An antibody Fv against the transport protein particle 20 kDa subunit

The target was the 20 kDa subunit of the transport protein particle from Schizosaccharomyces pombe.

Target sequence: MTAYAAIIGTKDNPVYELEMGPINEKLDRSLNSHLNQFIVHSSLDIVDQLQWTSNAFYMKTIDQFHEMYISAYVTPSNMRFMLLHQNQSADNIKLFFQELHELYIKTLMSPFYQPNQPIRSQAFDLKVRSIARRYL

Starting Fv: VH: QVQLVQSGAEVKKPGASVKVSCKGSGYTLTYAYMHWVRQAPGQRLEWIGEINLHNGLERYNQKFKGRVTLTVDISASTAYMELSSLRSEDTAVYYCARSGVVGRFFNIWGQGTLVTVSS VL: DVVMTQSPLSLPVTPGEPASISCRSSQSLLFSYGFNFLNWYLQKPGQSPQLLIYGASFRASGVPDRFSGSGSGTDFTLKISRVEAEDVGVYYCMQSLQLPRTFGQGTKVEIK

Co-folded model of the target and the binder:
């Protein structure tokens, strides 16, 4: 399975990024080396505009890049979860985002975590990878 | 394959209005923007404005604010640009161009519509 | 408005030779984490513009790898490693960070 996931903070900063599988086999070489920059920055326009006109927390497919698709999930606190994927089912992607959101909320409840800081926990990373394998 | 087909050439008098249409061929104007760009003879490309094809949110180049109206008819997969109070300086080829919600680049362009404003 | 300035405005080339086009913006186009909101378009004679490069350096789908973009902030370059006859036309840079979106003057590339 090939996927790229990111959690974008309320300061428009990435707090977590995950690449799974051979992403470079699915993307053009020129995009491959800058994928995270592209995904992070593209989230600002798309989700901000949709937020003004929609109450939806889940956006199924925002766009397509080559053989990959972009989905987004916006939380009530304006955190943005971004996923580049191989056209997985809308239901599976929604479940992925919902479980990622629950996991993120648990991280916020830790007294050692400050909002909008990078999530450096190995336990968090392993759980995100487990959630991704389950749904993606 | 997404294609954009624009309405035909127009000849107008100063002071009149013109409405140019831009029809998408089939699917997925959802989560996209339609941009309008013009090119006067021998001049550079000039961005007029954009409209969100899902929710109708509009942004305009201030140069044209008050004279341009962008609209979309989602059921007909058609976007419109209306420019009023035409002047001879408005003579140009008018393009529609689509961007996705990612990257702010115009990856699909209409064929262009020549609007001629002459007395 | 962000002013986009291209150089040269006219570029006669011999087929098979490289070409280079400069684009400078009056404000930085660099966004957080290194992304530049700078695009390149080619308008072939009698045609609508077509996208070549987005994000300063990312080739659009179907664009040959003889086209490359580089630069950051305020200075950007489009290079064609070996010009072919089909590459003639007017090349435009465009910034998409600020409203209104603005284009350079264009660079006319033609075979000499």
């Amino acid at each position: 399975m090939t996927a790229y996931a990111a959690i974008i903070g309320t300061k428009d900063n990435p707090v977590y990024e995950l690449e799974m599988g051979p992403i470079n086999e699915k993307l053009d070489r020129s995009l491959n080396s800058h994928l995270n920059q592209f995904i992070v920055h593209s989230s600002l326009d798309i989700v901000d505009q949709l937020q003004w006109t929609s109450n939806a927390f889940y956006m199924k497919t925002i766009d397509q890049f080559h053989e990959m698709y972009i989905s987004a999930y916006v939380t009530p606190s304006n955190m943005r979860f971004m996923l580049l994927h191989q056209n997985q089912s809308a239901d599976n992607i929604k479940l992925f985002f919902q479980e990622l959101h629950e996991l993120y909320i648990k991280t916020l409840m830790s007294p050692f975590y400050q909002p909008n800081q990078p999530i450096r926990s190995q336990a968090f990373d392993l759980k995100v990878r487990s959630i991704a394998r389950r749904y993606l | 394959q997404v294609q954009l087909v624009q309405s035909g050439a127009e000849v107008k008098k100063p002071g009149a209005s013109v409405k140019v249409s831009c029809k998408g061929s089939g699917y997925t104007l959802t989560y996209a923007y339609m941009h309008w760009v013009r090119q006067a003879p021998g001049q550079r490309l000039e961005w007029i404005g954009e409209i969100n094809l899902h929710n109708g949110l509009e942004r305009y180049n201030q140069k044209f604010k008050g004279r341009v109206t962008l609209t979309v008819d989602i059921s007909a997969s058609t976007a419109y640009m209306e420019l009023s109070s035409l002047r001879s300086e408005d003579t140009a080829v008018y393009y529609c161009a689509r961007s996705g919600v990612v990257g702010r680049f115009f990856n699909i362009w209409g064929q262009g519509t020549l609007v001629t404003v002459s007395s | 408005d962000v002013v986009m300035t291209q150089s040269p405005l006219s570029l006669p080339v011999t087929p098979g030779e490289p070409a280079s086009i400069s684009c400078r913006s009056s404000q930085s186009l660099l966004f957080s984490y290194g992304f530049n909101f700078l695009n390149w378009y080619l308008q072939k004679p009698g045609q609508s513009p077509q996208l070549l490069i987005y994000g300063a350096s990312f080739r659009a789908s179907g664009v040959p790898d003889r086209f490359s973009g580089s630069g950051s902030g305020t200075d950007f370059t489009l290079k064609i490693s070996r010009v072919e006859a089909e590459d003639v036309g007017v090349y435009y840079c465009m910034q998409s960070l600020q409203l209104p979106r603005t284009f350079g003057q264009g660079t006319k590339v033609e075979i000499k």

The site comprised a helical stretch from H34 to L50, a strand from I62 to F65, and loop residues including K26, L27, T61, H66 and E67. Binder residues are marked heavy or light, and unmarked residues belong to the target. Numbering is sequential along each chain and follows no antibody scheme. All structures and effects on binding were computed, not measured.

Design 1. Per the model, F to Y at light position 31 probably enhanced recognition of the target greatly. The starting Fv had no reliable placement, whereas this design settled with light Y31, in CDR-L1, against F38 and H41. Tyrosine keeps the aromatic ring and adds a polar tip that may suit a partly exposed helix face, though no hydrogen bond appeared to explain so large a gain. This design became the incumbent, the basis for further substitutions.

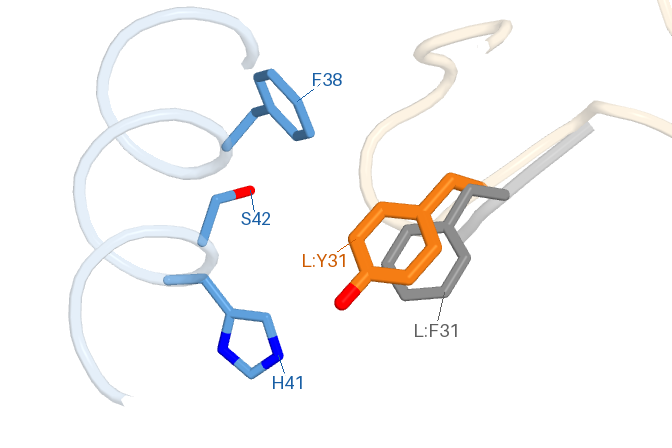
F to Y at light 31 near F38, H41 and S42, with the old binder overlaid on the new pose, the old side chain gray, the new one orange and target residues blue. In every panel, a dashed line is a polar contact in that particular model; the text counts only contacts that most of the models share.

Design 2. With F to Y at heavy position 105, F to Y at light 35 and F to L at light 58, predicted binding came out far stronger than for the incumbent. Heavy Y105 kept F65 and added a hydrogen bond to the H66 backbone. Light Y35 extended from F38 to L35 and F65, while light L58 lay against L27 and L35, where phenylalanine had only grazed L35. The pose also shifted, bringing light Y54 to H66, light S61 to E67 and light R59 near K26, so credit could not be divided. All three substitutions were carried forward.

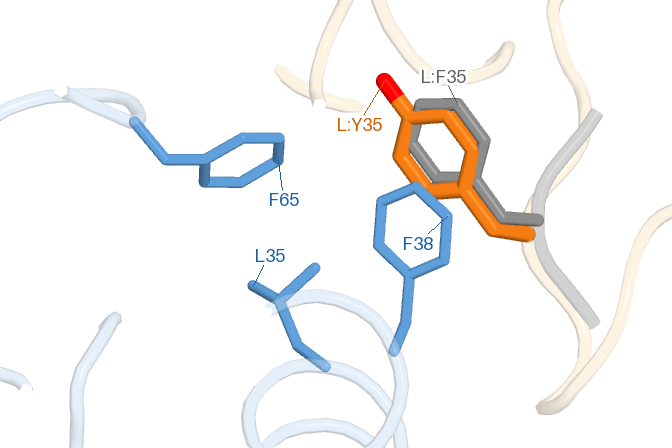
F to Y at light 35, with target L35, F38 and F65.

Design 3. The modeled substitutions were V to R at heavy position 101, G to W at heavy 103 and Y to G at heavy 105, and they appeared to impair binding severely. Heavy V101 had rested on I46, and the other two had flanked F65. No dependable pose remained, perhaps because CDR-H3 gained bulk in tight places while losing a useful ring. The incumbent stood.

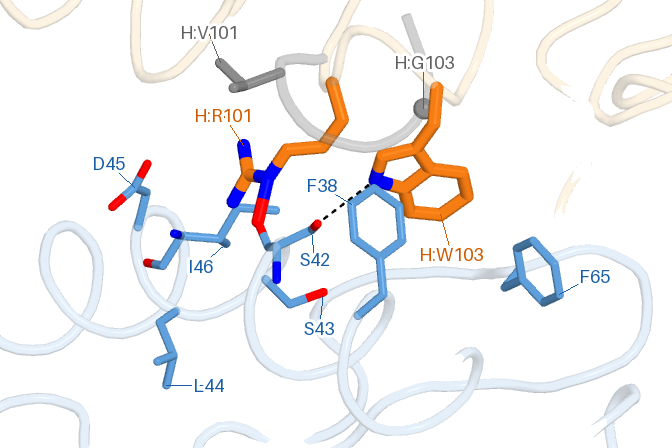
V to R at heavy 101 and G to W at heavy 103, old binder overlaid on the new pose, with target F38, S42, I46 and F65.

Design 4. Per the model, Y to G at heavy position 31, S to P at light 32 and Y to F at light 35 probably impaired recognition. Heavy Y31 had covered L50 and I62, whereas glycine only skimmed I62 and D63. Both light positions kept their partners, although light L58 lost L27. Reduced packing was a plausible cause, and the set was dropped.

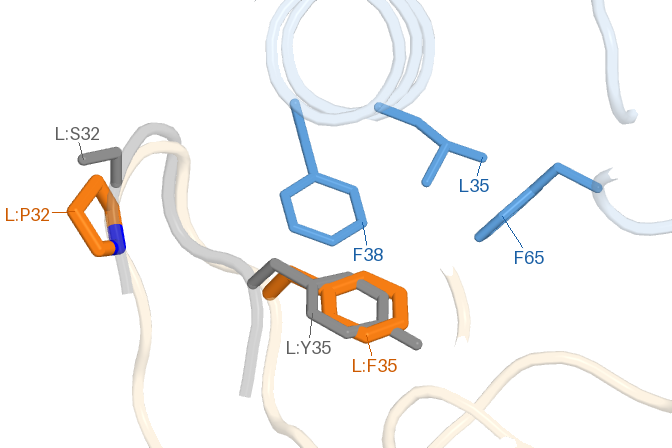
Y to F at light 35 and S to P at light 32, with target L35, F38 and F65.

Design 5. With Y to K at heavy position 31, computed binding came out weaker than for the incumbent. Lysine kept L50 and I62 and added I46, but a charged side chain may be a poor match for that nonpolar patch. Farther away, light L58 traded L27 for F65, and light S61 lost its hydrogen bond to E67. Tyrosine was retained.

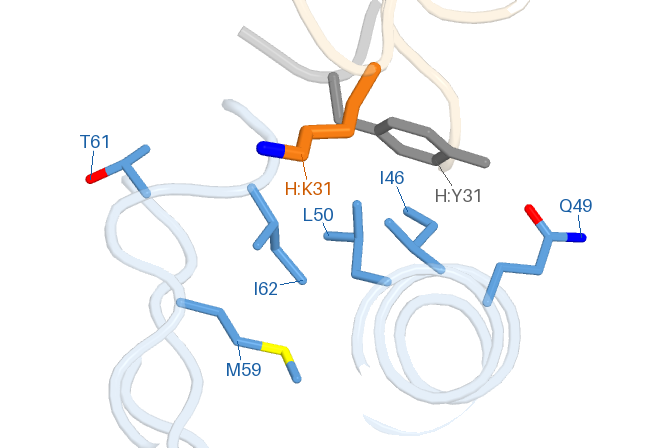
Y to K at heavy 31, with target I46, Q49, L50 and I62.

Design 6. Modeled here was R to E at light position 59, and it appeared to impair binding. Arginine had sat near the like-charged K26, and glutamate formed a salt bridge with it. However, light Y35 and light L58 both left L35, and light S61 lost E67. Those losses seemingly outweighed the ion pair and new CDR-H2 contacts with I46 and Q49, so arginine stayed.

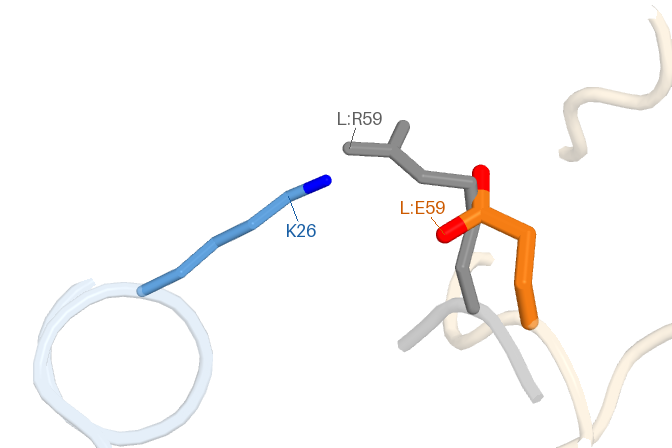
R to E at light 59, with target K26.

Design 7. Per the model, Y to R at heavy position 31, V to Y at heavy 102 and Y to L at light 33 probably impaired recognition severely. The Fv could no longer be placed reliably. Heavy Y31 had covered L50 and I62, heavy V102 had nestled among F38, S42, S43 and D63, and light Y33 had lain along Q37, F38 and H41. Tyrosine may have overfilled the valine's space, but that substitution was not isolated. None was kept.

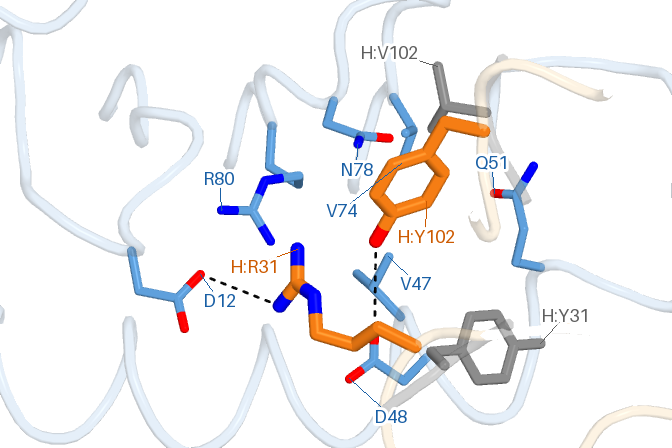
V to Y at heavy 102 and Y to R at heavy 31, old binder overlaid on the new pose, with target V47, D48, Q51 and R80.

Design 8. With E to A at heavy position 58, G to N at heavy 100 and V to H at heavy 101, predicted binding came out slightly stronger. Heavy N100 hydrogen-bonded to the Q64 backbone, where glycine had made only glancing contact. Heavy H101 preserved valine's I46 contact and main-chain bond to D63 while adding a bond to the S42 backbone. Heavy 58 made no lasting contact in either form. Polar side chains finding exposed backbone plausibly helped, and this design became the incumbent.

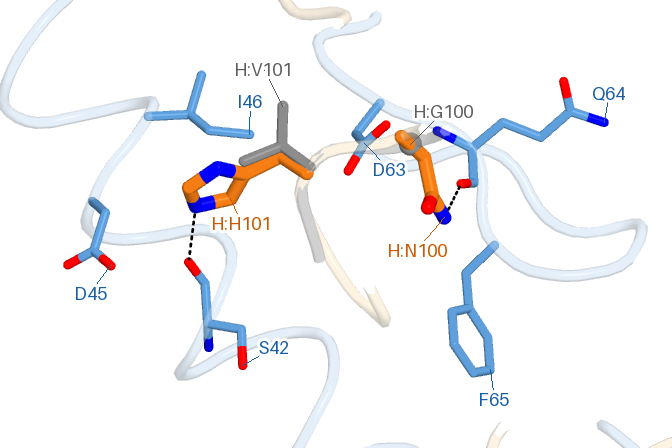
V to H at heavy 101 and G to N at heavy 100, with target S42, I46, D63 and Q64.

Design 9. The model took L to M at heavy position 29, N to D at heavy 55 and L to P at light 58 together, and they appeared to impair binding. Heavy M29 reached Q64 as well as D63, and heavy D55 gained a hydrogen bond to Q49. Light P58, though, exchanged L35 and F65 for D28 and L31, and light Y54 lost its bond to H66. Proline may have distorted CDR-L2. The incumbent was unchanged.

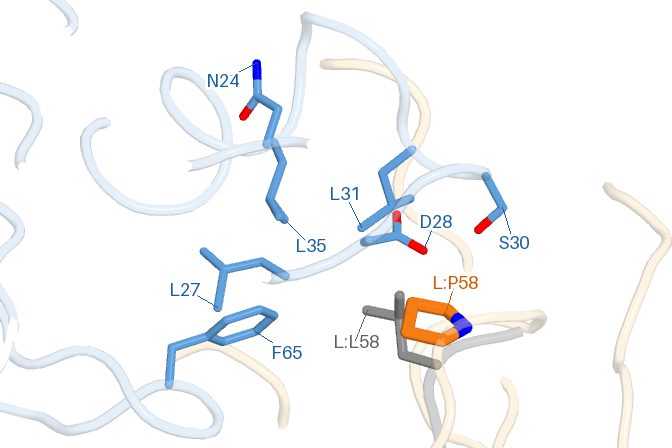
L to P at light 58, with target D28, L31, L35 and F65.

Design 10. Per the model, Y to G at heavy position 31, L to N at heavy 57 and S to K at light 32 probably enhanced recognition slightly. Heavy Y31 had by then been touching I46 and Q49. Without its ring, heavy G31 and heavy T30 bonded to I62 backbone to backbone, suggesting a closer approach to the strand. Light K32 met H41, where serine had brushed F38, and heavy 57 remained unengaged. The same glycine had not made that bond in design 4, so context seemed to matter. All three were adopted.

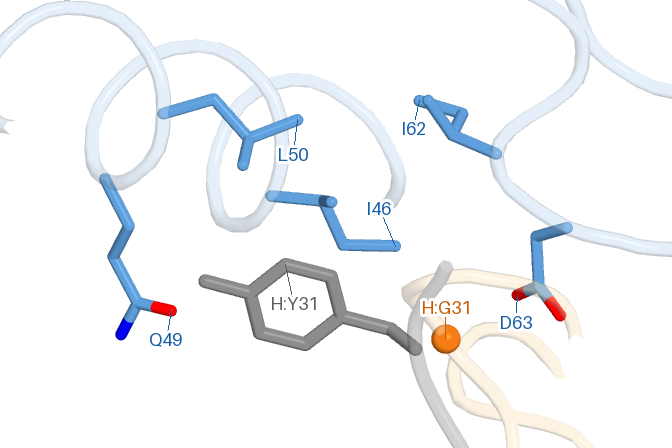
Y to G at heavy 31, with target I46, Q49 and I62.

Design 11. With H to N at heavy position 101, V to Y at heavy 102 and Y to L at light 35, computed binding came out far weaker than for the incumbent. The old residues had spanned helix and strand, touching F38, S42, I46, D63 and F65 among others, and no trustworthy pose survived their replacement. As in design 7, crowding at heavy 102 was a possible cause. The set was discarded.

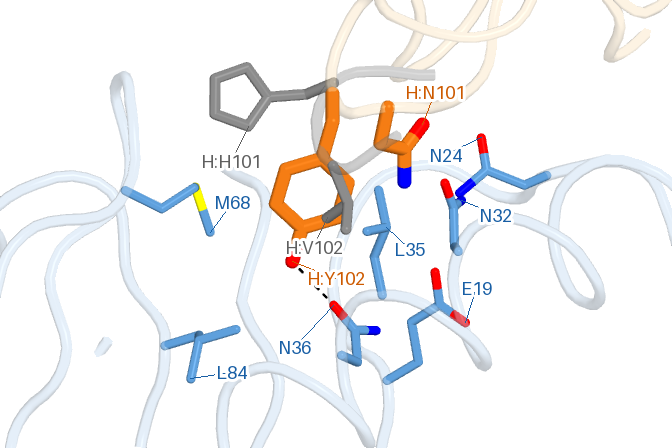
V to Y at heavy 102 and H to N at heavy 101, old binder overlaid on the new pose, with target N32, L35, N36 and M68.

Design 12. Modeled in this case were A to S at heavy position 32, N to G at heavy 100 and S to L at light 57, which appeared to leave binding about the same. Glycine gave up the Q64 hydrogen bond and merely brushed D63, while the other two positions had no stable contact before or after. Packing lost by heavy L29 and heavy T30 may have been balanced by gains at heavy T28 and heavy H54. The incumbent stayed.

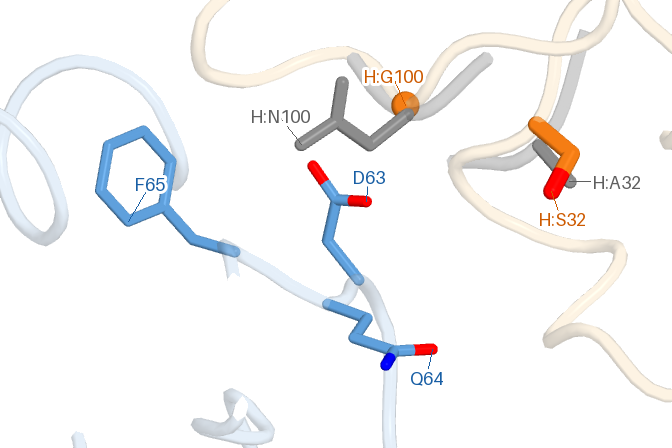
N to G at heavy 100 and A to S at heavy 32, with target D63, Q64 and F65.

Design 13. Per the model, S to L at light position 57 alone probably enhanced recognition. Neither side chain held a contact with the target, but neighboring light L58 regained L27. The effect was presumably indirect, and the contacts did not fully explain it. By comparison, the heavy substitutions in design 12 seemed jointly to have cancelled this benefit. Leucine was carried forward.

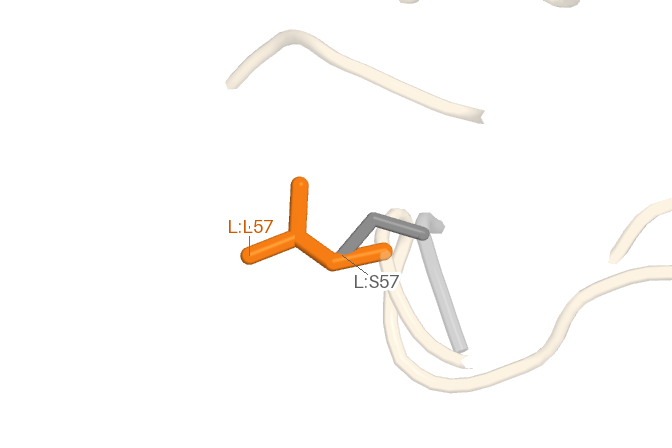
S to L at light 57, with no target residue near enough to draw.

Design 14. With T to V at heavy position 30, L to R at light 97 and Q to E at light 98, predicted binding came out weaker. Heavy V30 kept I46, L50 and the backbone bond to I62, but lost threonine's packing against I62. Neither CDR-L3 position engaged the target before or after. These small differences left the decline largely unexplained, and nothing was kept.

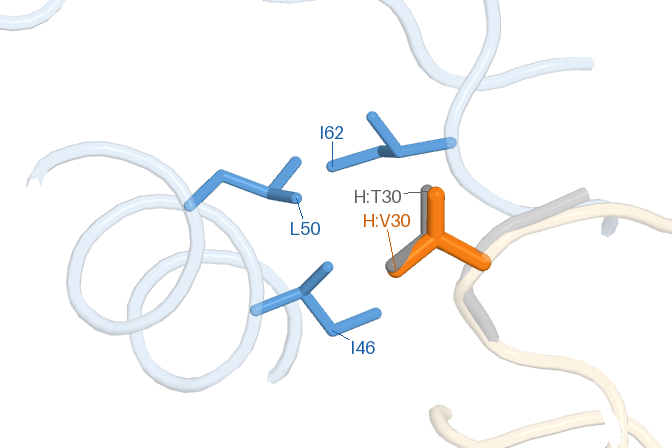
T to V at heavy 30, with target I46, L50 and I62.

Design 15. The modeled combination of H to L at heavy position 101, Y to F at light 35 and L to F at light 58 appeared to impair binding. Heavy L101 still covered I46 but could not supply histidine's hydrogen bonds to S42 and D45. Light F35 kept its partners, light F58 lost F65, and heavy T30 came away from I46 and L50. Both polar and packing losses may have contributed. The incumbent held.

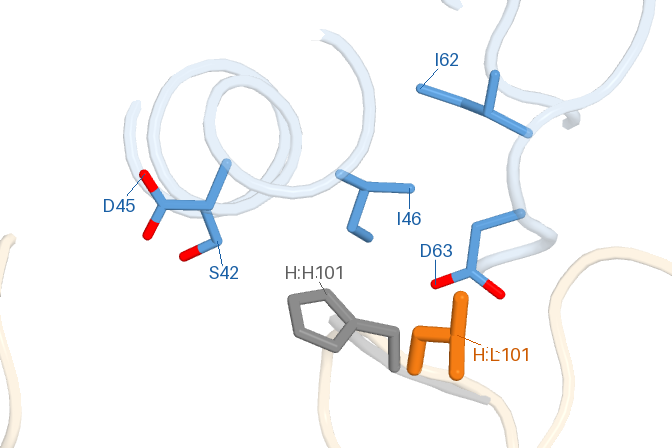
H to L at heavy 101, with target S42, D45, I46 and D63.

Design 16. Per the model, T to K at heavy position 30, V to W at heavy 102 and Y to M at light 35 probably impaired recognition severely. The pose became uncertain. Judging from the old contacts, lysine brought charge to the nonpolar I46 and L50, tryptophan was too large for the space beside F38 and I39, and methionine removed a ring from between F38 and F65. Their shares could not be separated, and all were dropped.

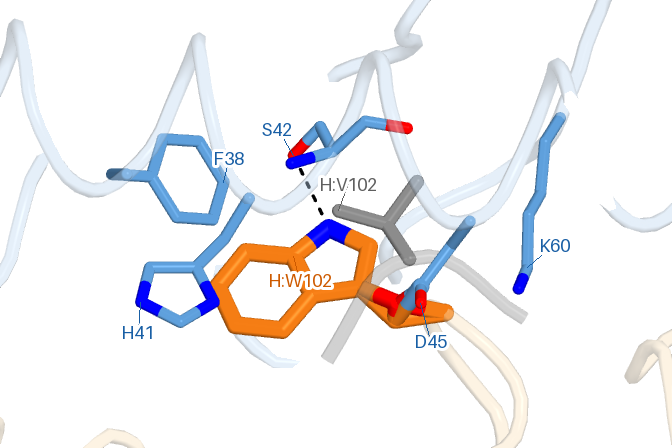
V to W at heavy 102, old binder overlaid on the new pose, with target F38, H41 and S42.

Design 17. With V to S at heavy position 102, computed binding came out far weaker than for the incumbent. Valine had sat among F38, I39, S42, D63 and F65, with its backbone bonded to D63. The Fv took a different pose, in which serine only grazed H41, L44, D45 and Q49. This single substitution pointed to nonpolar filling between helix and strand as an anchor for the interface. Valine stayed.

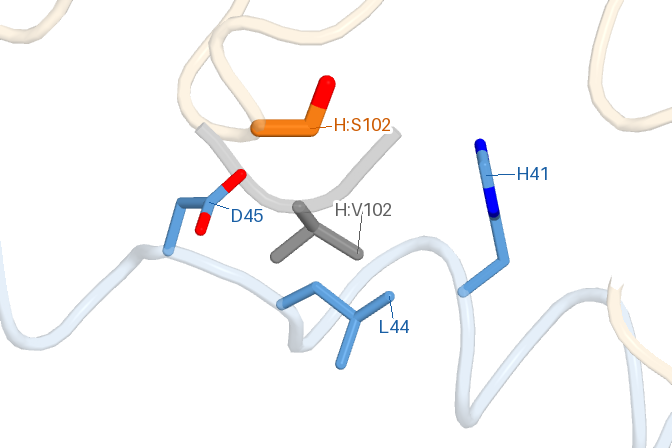
V to S at heavy 102, old binder overlaid on the new pose, with target H41, L44 and D45.

Design 18. Modeled together, T to M at heavy position 30, Y to M at heavy 105 and S to N at light 61 appeared to impair binding. Heavy M30 traded I46 for M59, heavy M105 kept F65 without the H66 hydrogen bond, and light N61 lost a faint contact with E67. Light Y54 also stopped packing against H66, so a looser hold on that loop was a plausible cause. None was adopted.

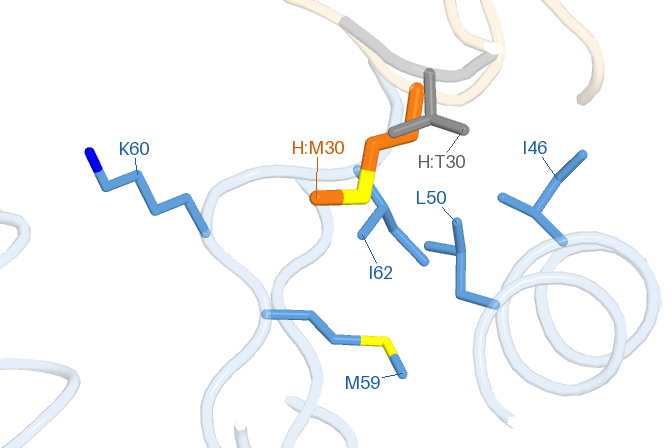
T to M at heavy 30, with target I46, L50, M59 and I62.

Design 19. Per the model, N to Y at heavy position 100, Y to Q at light 33 and Y to L at light 35 probably impaired recognition severely. Heavy N100 had bonded to the Q64 backbone, and both light tyrosines had flanked F38. No credible placement emerged, perhaps because F38 lost aromatic neighbors while CDR-H3 gained bulk. The incumbent remained.

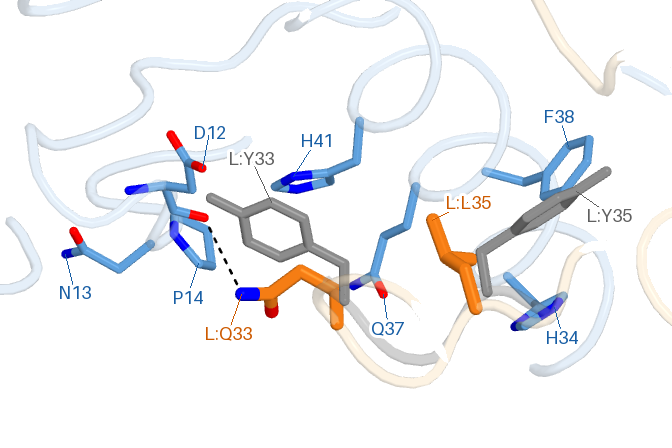
Y to Q at light 33 and Y to L at light 35, old binder overlaid on the new pose, with target H34, Q37, F38 and H41.

Design 13 was the best overall, combining the substitutions of designs 1, 2, 8, 10 and 13. Its interface was modeled with confidence, and its predicted binding was far better than that of the starting Fv.

Final Fv: VH: QVQLVQSGAEVKKPGASVKVSCKGSGYTLTGAYMHWVRQAPGQRLEWIGEINLHNGNARYNQKFKGRVTLTVDISASTAYMELSSLRSEDTAVYYCARSNHVGRYFNIWGQGTLVTVSS VL: DVVMTQSPLSLPVTPGEPASISCRSSQSLLYKYGYNFLNWYLQKPGQSPQLLIYGALLRASGVPDRFSGSGSGTDFTLKISRVEAEDVGVYYCMQSLQLPRTFGQGTKVEIK

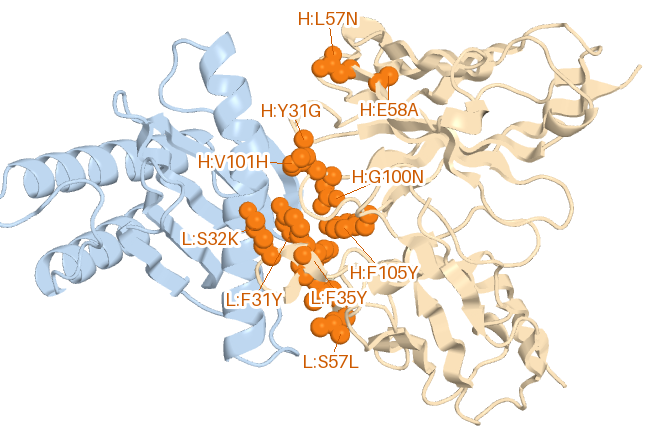
The whole final complex, with the target pale blue, the binder pale orange and side chains that differ from the start as orange spheres.

The predictions favored a compact nonpolar residue, valine, at heavy 102 between F38, I39 and F65. Around it they favored hydrogen-bonding side chains: heavy N100 to Q64, heavy H101 to S42 and D45, and heavy Y105 to H66, although these were only tested in combinations. With that CDR-H3 in place, heavy T30 and heavy G31 paired with the I62 backbone. On the light chain, the preference was for tyrosines at 31, 33 and 35 around F38, leucine at 58 against L27, L35 and F65, and leucine beside it at 57.

The predictions disfavored serine at heavy 102, lysine at heavy 31, and every combination that put a large aromatic at heavy 102 or replaced light Y35 or heavy Y105. They also went against a salt bridge to K26 that came with lost packing at L35.